# Shaping a minibinder against cytidine deaminase

A valine on a helix of cytidine deaminase sits at the heart of this site, with methionines beside it and arginines around the rim. Facing it is a helical minibinder of 64 residues.

Target sequence: MRITRDEMLMMMAHVSAGRGTCLRLRVGAVIAIESRVVSQGYNGSPAGEPHCTPESCNPSSPCTRTIHAEVNAINWAKAYGIIDLSKATLYVTDSPCMACSQEIYAAGIRNVVYDREYRIRTGIEWLLEKGVQVSQCSISLATVASCVTLRTTPACRE

Starting binder: MSIYEITKENLAEMADEILKEYDDYDDIMAKLMLILLEEYGDEEKNYDRMMELLFEFQRVMDAR

Here is the predicted structure of the unmutated complex.
Amino acid sequence: MRITRDEMLMMMAHVSAGRGTCLRLRVGAVIAIESRVVSQGYNGSPAGEPHCTPESCNPSSPCTRTIHAEVNAINWAKAYGIIDLSKATLYVTDSPCMACSQEIYAAGIRNVVYDREYRIRTGIEWLLEKGVQVSQCSISLATVASCVTLRTTPACRE
Amino acid sequence: MSIYEITKENLAEMADEILKEYDDYDDIMAKLMLILLEEYGDEEKNYDRMMELLFEFQRVMDAR
């Protein structure tokens, strides 16, 4: 069984999530055009701000300290001069909230793929109403490994 | 070996090895990600470099 394009790109979004500094949830995103990643983002404190600590994080209330992975990926793409995102697909590890969904649409993105569904679906539903293609691609490391044979010995490098 | 010691030449060697078994870009990229995650994925500091290597590898494959 071969890995799909969406699974490969979602796996890369999860690698980006590993860069995240949020103590509550690490979210990653990549933006791809014609199956090539042109931007990435992860949720984190704004540039120049302190990282979250157990003392600064209050899980009982909405977080206002971090910038979302989707917005960071969009901003990075714009900073690199990528003006036309109408053919881009955004891969994000967790489904977008309403605010991020509005940013995605405003950036011109019309294809969104997510892995883990956020409990509140208002963002997804809003994107669907706007005509955006939204789909779920659930992956796990075990699933990806079963699609791609892992080499566990150095002998394959002789 | 530290992930920061991986060179462009090392990536090209890894590409050559992976190409012995895989011929599809998606499978090749997935295989590289699995190698890096297995070796380096337990340390948060490695993920910045991991993403750099993935972008560089994308360029290596596109130039072939």

Every structure and binding change here is a computational prediction, and none is measured. Each design applies a few swaps to the baseline, the best binder so far. The swaps come together, so their separate effects can only be inferred.

## 1. Design Y22A/K31L

The binder's loop residue Tyr22 and helix 2 residue Lys31 both rest against target Val148, and Tyr22 hydrogen-bonds to the target backbone at Thr149. Under Y22A/K31L, predicted affinity goes down sharply. No reliable binding arrangement emerges, perhaps because both supports for Val148 change at once.

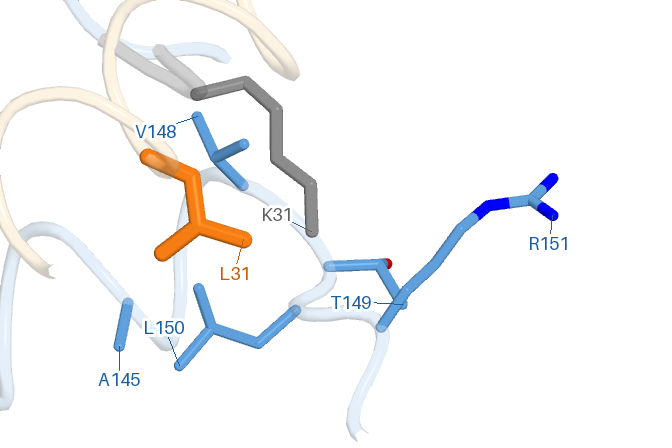
K31L overlaid on the baseline pose, with the old side chain gray, the new one orange, and target residues including Val148 and Thr149 blue. Dashes in these pictures mark polar contacts in a single prediction; a bond that most other predictions lack is treated as absent in the text.

## 2. Design E17Y/Y47S

Binder Glu17, in helix 1, has no lasting target contact, while Tyr47, in helix 3, covers target Val15, Gly18 and Arg19. On this prediction, E17Y/Y47S would make binding much weaker. The binder's placement becomes uncertain. Serine probably cannot cover the surface that the ring did.

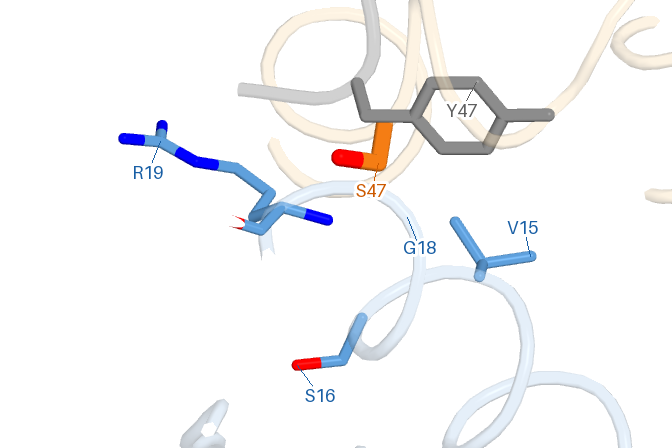
Y47S near target Val15, Gly18 and Arg19.

## 3. Design A30D/K31L

In helix 2, binder Ala30 touches target Ile3, and Lys31 touches target Val148. Bottom line on A30D/K31L: far poorer predicted binding, with no dependable pose. A carboxylate against isoleucine is likely costly, though K31L, shared with design 1, could also be responsible.

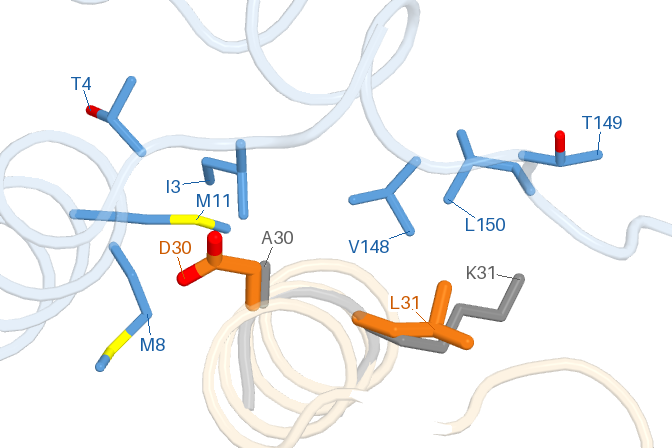
A30D/K31L overlaid on the baseline pose near target Ile3 and Val148.

## 4. Design E21S/M33V/L34T

Binder Glu21 makes no consistent contact. In helix 2, Met33 spans target Met8, Met11, Met12 and Val15, while Leu34 meets target Met11, Val144 and Val148. Under these swaps, modelled affinity falls steeply.

Ser21 stays out of contact, Val33 reaches only target Met11, and Thr34 just grazes it. The binder shifts, and its Tyr22 leaves target Val148. Short, branched side chains seem unable to fill this hydrophobic patch.

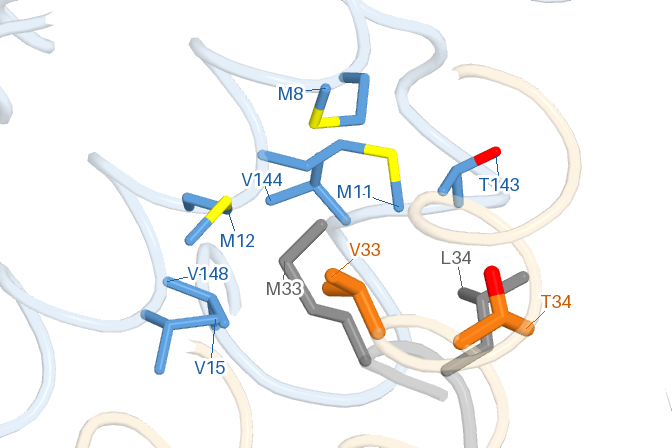
M33V/L34T near target Met8, Met11, Met12 and Val148.

## 5. Design Y22F/D48E

Binder Tyr22 contacts target Val148 and the Thr149 backbone, while Asp48, in helix 3, forms a salt bridge with target Arg19. On this prediction, Y22F/D48E would make binding stronger, and it becomes the baseline.

Phe22 gives up the hydrogen bond but lies against target Val148 and Arg151. Glu48 loses the salt bridge, and binder Leu34 loses target Met11. The ring is the likelier source of the gain, since it suits both valine and arginine's flat guanidinium group.

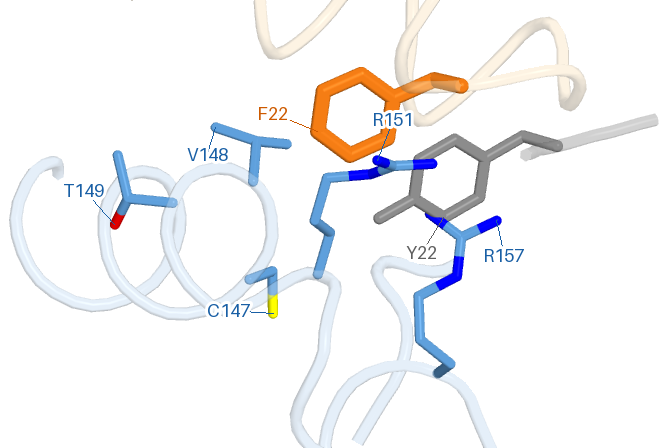
Y22F near target Val148, Thr149 and Arg151.

## 6. Design M33F/F55S

Binder Met33 now touches target Met8, Met11 and Met12. Phe55, in helix 3, lies against target Val37, Ser39, Gln40 and Trp76. Bottom line on M33F/F55S: much poorer expected binding, without a credible pose. A rigid ring may crowd the methionines, while serine may leave target Val37 uncovered.

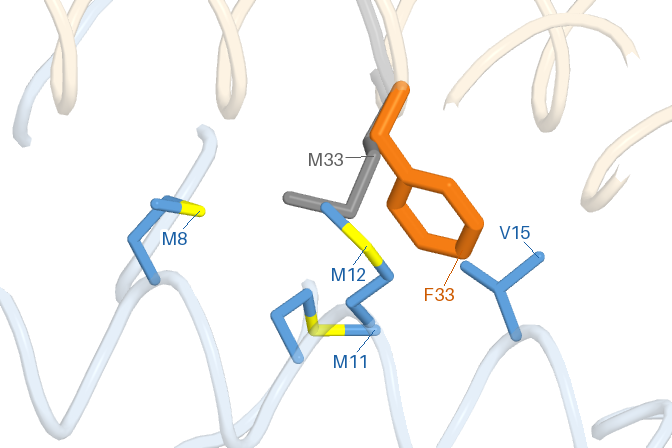
M33F overlaid on the baseline pose near target Met8, Met11 and Met12.

## 7. Design K20W/K31M/E44Y

Binder Lys20, in helix 1, has no regular target partner. Lys31 touches target Val148, and Glu44, in helix 3, pairs with target Arg26. Under K20W/K31M/E44Y, predicted affinity drops greatly. The complex cannot be placed with confidence. Tyrosine cannot keep the salt bridge, but either of the other swaps could also matter.

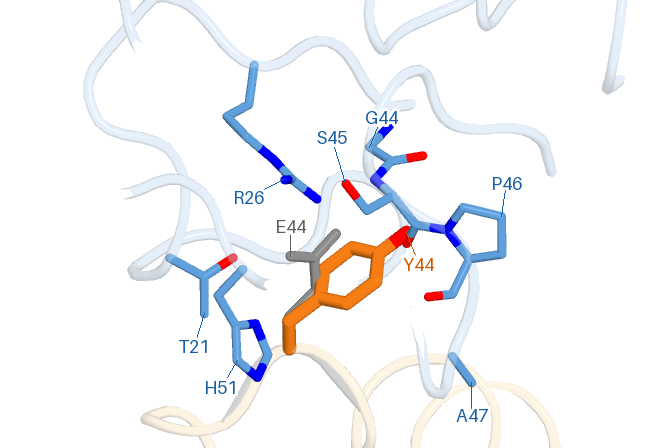
E44Y overlaid on the baseline pose near target Arg26.

## 8. Design D26N/E48D/F55M

Binder Asp26, in helix 2, touches target Met8 and forms a salt bridge with target Arg5. Glu48 is unpaired, and Phe55 covers target Val37, Ser39, Gln40 and Trp76. On this prediction, these swaps would strengthen binding, and all carry forward.

Asn26 touches target Thr4, Arg5 and Met8 without a salt bridge. Asp48 recovers its pairing with target Arg19, and Met55 keeps target Val37. Binder Leu34 and Leu54 gain contact with target Val148 and Met12, respectively. The restored ion pair and closer hydrophobic fit may both help.

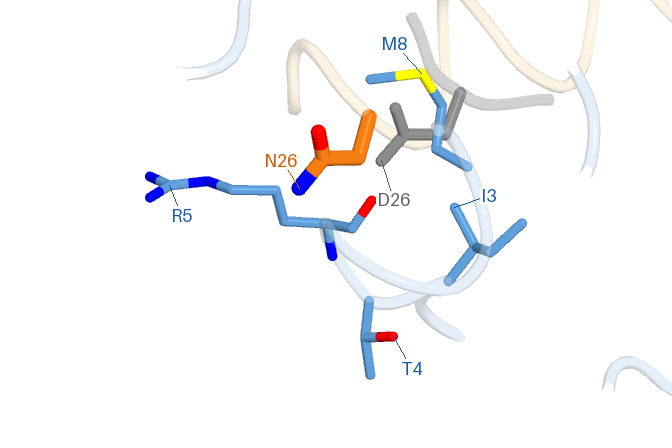
D26N near target Thr4, Arg5 and Met8.

## 9. Design N26S/D27S

Binder Asn26 meets target Thr4, Arg5 and Met8. Its neighbor Asp27 touches target Arg2 and hydrogen-bonds to the Ile3 backbone. Bottom line on N26S/D27S: improved predicted binding, and a new baseline.

Ser26 retains only target Met8, and Ser27 merely brushes target Arg2, Ile3 and Val148. However, binder Lys31 gains a hydrogen bond to the Val148 backbone. Smaller side chains may let helix 2 seat better.

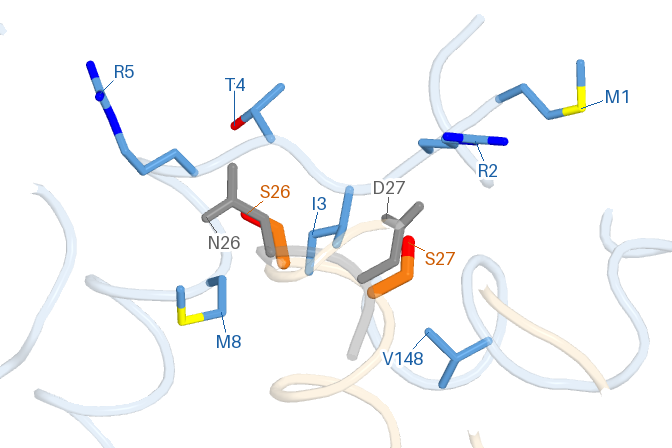
N26S/D27S near target Arg2, Ile3, Arg5 and Met8.

## 10. Design A30S/K31Y

Binder Ala30 sits against target Ile3, while Lys31 both touches target Val148 and bonds to its backbone. Under A30S/K31Y, computed affinity goes down a long way.

Ser30 keeps target Ile3, and Tyr31 meets target Val148 and Leu150 without the hydrogen bond. Binder Ser26, Met33 and Met51 all gain contacts, so lost packing is a poor explanation. The missing bond, or a hydroxyl beside isoleucine, may be the cost.

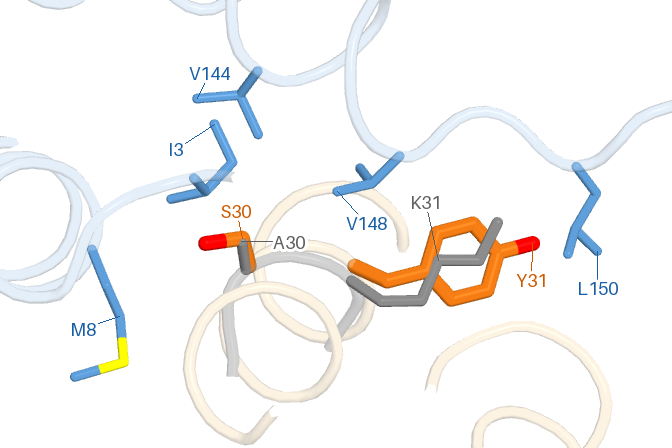
A30S/K31Y near target Ile3, Val148 and Leu150.

## 11. Design L37K/M51F

Binder Leu37, in helix 2, and Met51, in helix 3, share target Val15. Met51 also reaches target Ser16 and Gln40. On this prediction, L37K/M51F would make binding far weaker.

Lys37 trades target Val15 for Leu141. Phe51 adds target Met12, Arg19 and Val30, but binder Met55 loses target Val38 and Gln58 loses its packing against target Val37. The ring may prop helix 3 away from that strand, while lysine brings charge to a nonpolar spot.

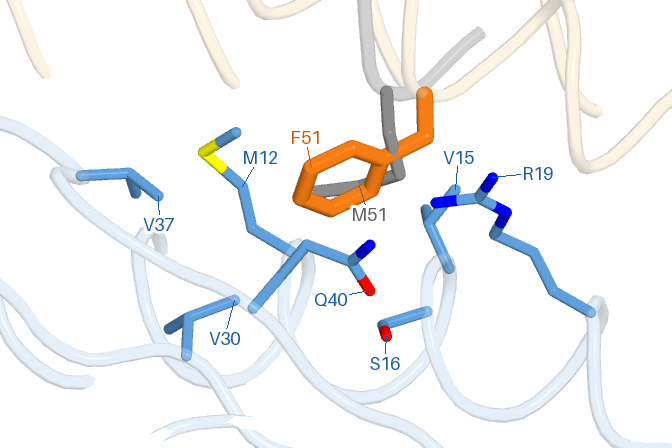
M51F near target Met12, Val15, Arg19 and Gln40.

## 12. Design F22L/D24E

In the binder's loop, Phe22 lies against target Val148 and Arg151, and Asp24 pairs with target Arg2. Bottom line on F22L/D24E: far poorer modelled binding, with no settled pose. Both swaps look conservative, so ring shape, the acid's reach, or both may matter.

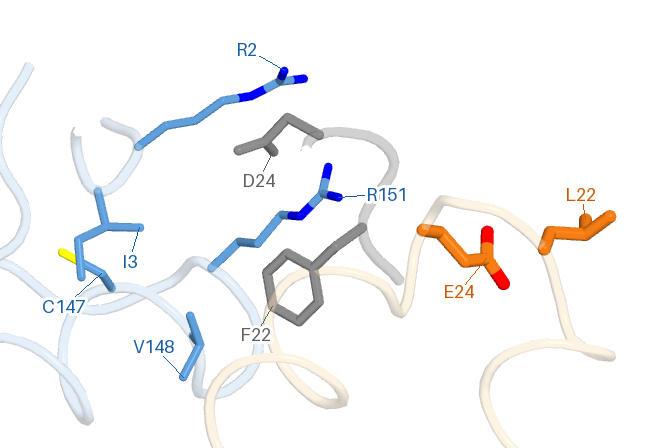
F22L/D24E overlaid on the baseline pose near target Arg2, Val148 and Arg151.

## 13. Design F22D/S26D

Binder Phe22 contacts target Val148 and Arg151, and Ser26 touches target Met8. Under F22D/S26D, predicted affinity goes down.

Asp22 finds no stable partner. Asp26 restores the salt bridge to target Arg5, and binder Met33 gains target Val15. However, binder Lys31 loses its backbone bond and Leu34 loses target Ala145. The recovered ion pair apparently cannot offset the looser grip around target Val148.

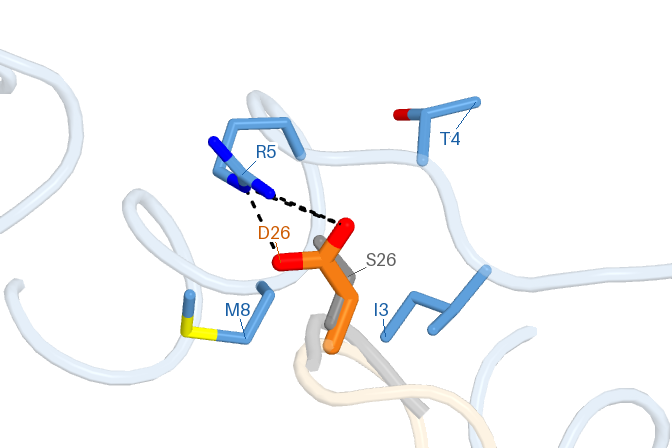
S26D near target Arg5 and Met8.

## 14. Design D24A/Q58V

Binder Asp24 forms a salt bridge with target Arg2. Gln58, in helix 3, touches target Arg36 and Val37 and hydrogen-bonds to the latter's backbone. On this prediction, D24A/Q58V would weaken binding greatly. No trustworthy pose remains, plausibly because neither new side chain can make those polar links.

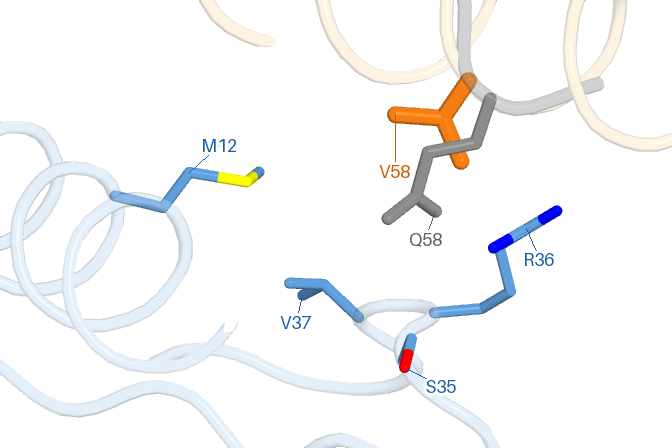
Q58V overlaid on the baseline pose near target Arg36 and Val37.

## 15. Design E21H/D23K/M33E

Binder Glu21 now has a backbone hydrogen bond with target Arg151. Loop residue Asp23 pairs with target Arg2, and Met33 nestles among target Met8, Met11 and Met12. Bottom line on E21H/D23K/M33E: much poorer predicted binding, and an unresolved pose. Lysine may repel the arginine, and glutamate would probably bury a charge among the methionines.

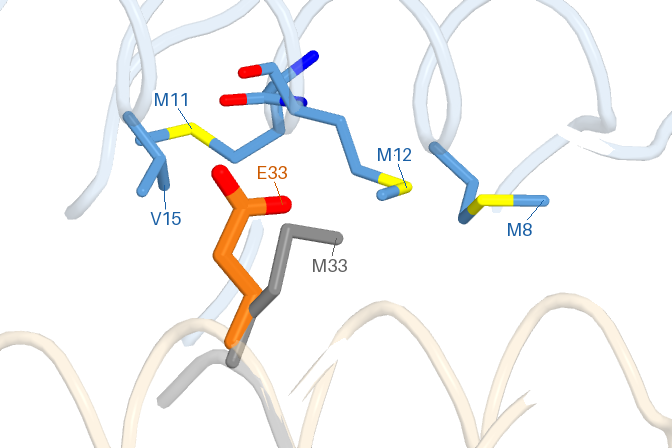
M33E overlaid on the baseline pose near target Met8, Met11 and Met12.

## 16. Design E44W/D48W/L54M

Along helix 3, binder Glu44 and Asp48 pair with target Arg26 and Arg19, respectively, and Leu54 touches target Met12. Under E44W/D48W/L54M, expected affinity falls sharply. The binder has no convincing placement. Design 5 tolerated losing the Arg19 pairing, so tryptophan's bulk or the loss of both salt bridges is a likelier cause.

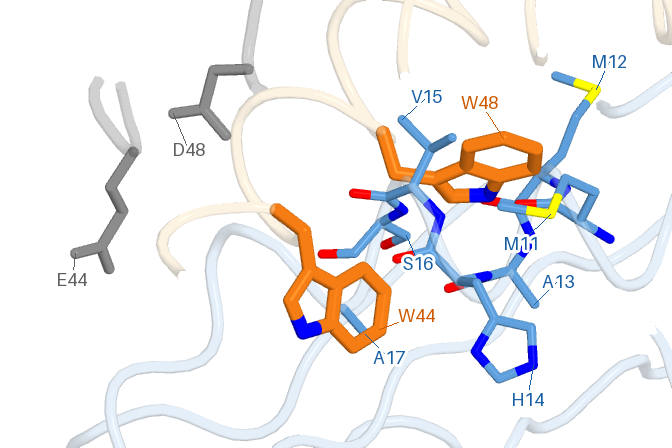
D48W/E44W overlaid on the baseline pose near target His14, Val15 and Ser16.

## What the target wants from a binder

Design 9 is the best overall. It differs from the start by Y22F/D26S/D27S/F55M and is predicted to bind far better, with a confidently modelled interface.

Final binder: MSIYEITKENLAEMADEILKEFDDYSSIMAKLMLILLEEYGDEEKNYDRMMELLMEFQRVMDAR

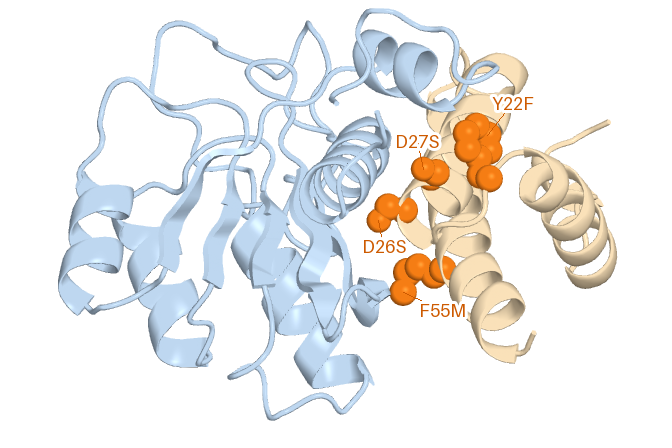
The final complex, with the target pale blue, the binder pale orange, and side chains that differ from the start as orange spheres.

At the center, the predictions favor nonpolar side chains that fit without crowding. Binder Met33 and Leu54 meet the target's methionines, Leu37, Tyr47 and Met51 cover target Val15, and Met55 lies on target Val37.

Around target Val148, they favor phenylalanine at binder position 22, lysine at 31 and leucine at 34. Nearby, small residues appear to suit the target's N-terminal stretch: serines at binder positions 26 and 27, and alanine at 30.

At the rim, the favored design keeps binder Asp23 and Asp24 facing target Arg2, Glu44 facing Arg26, and Asp48 facing Arg19, with binder Gln58 bonded to the target's Val37 backbone. The salt bridge to target Arg5 appears dispensable.

With the caution that no swap is tested alone, the predictions argue against charges in the hydrophobic center, new rings at binder positions 33 and 51, losing the rings at 22 and 47, and replacing Lys31.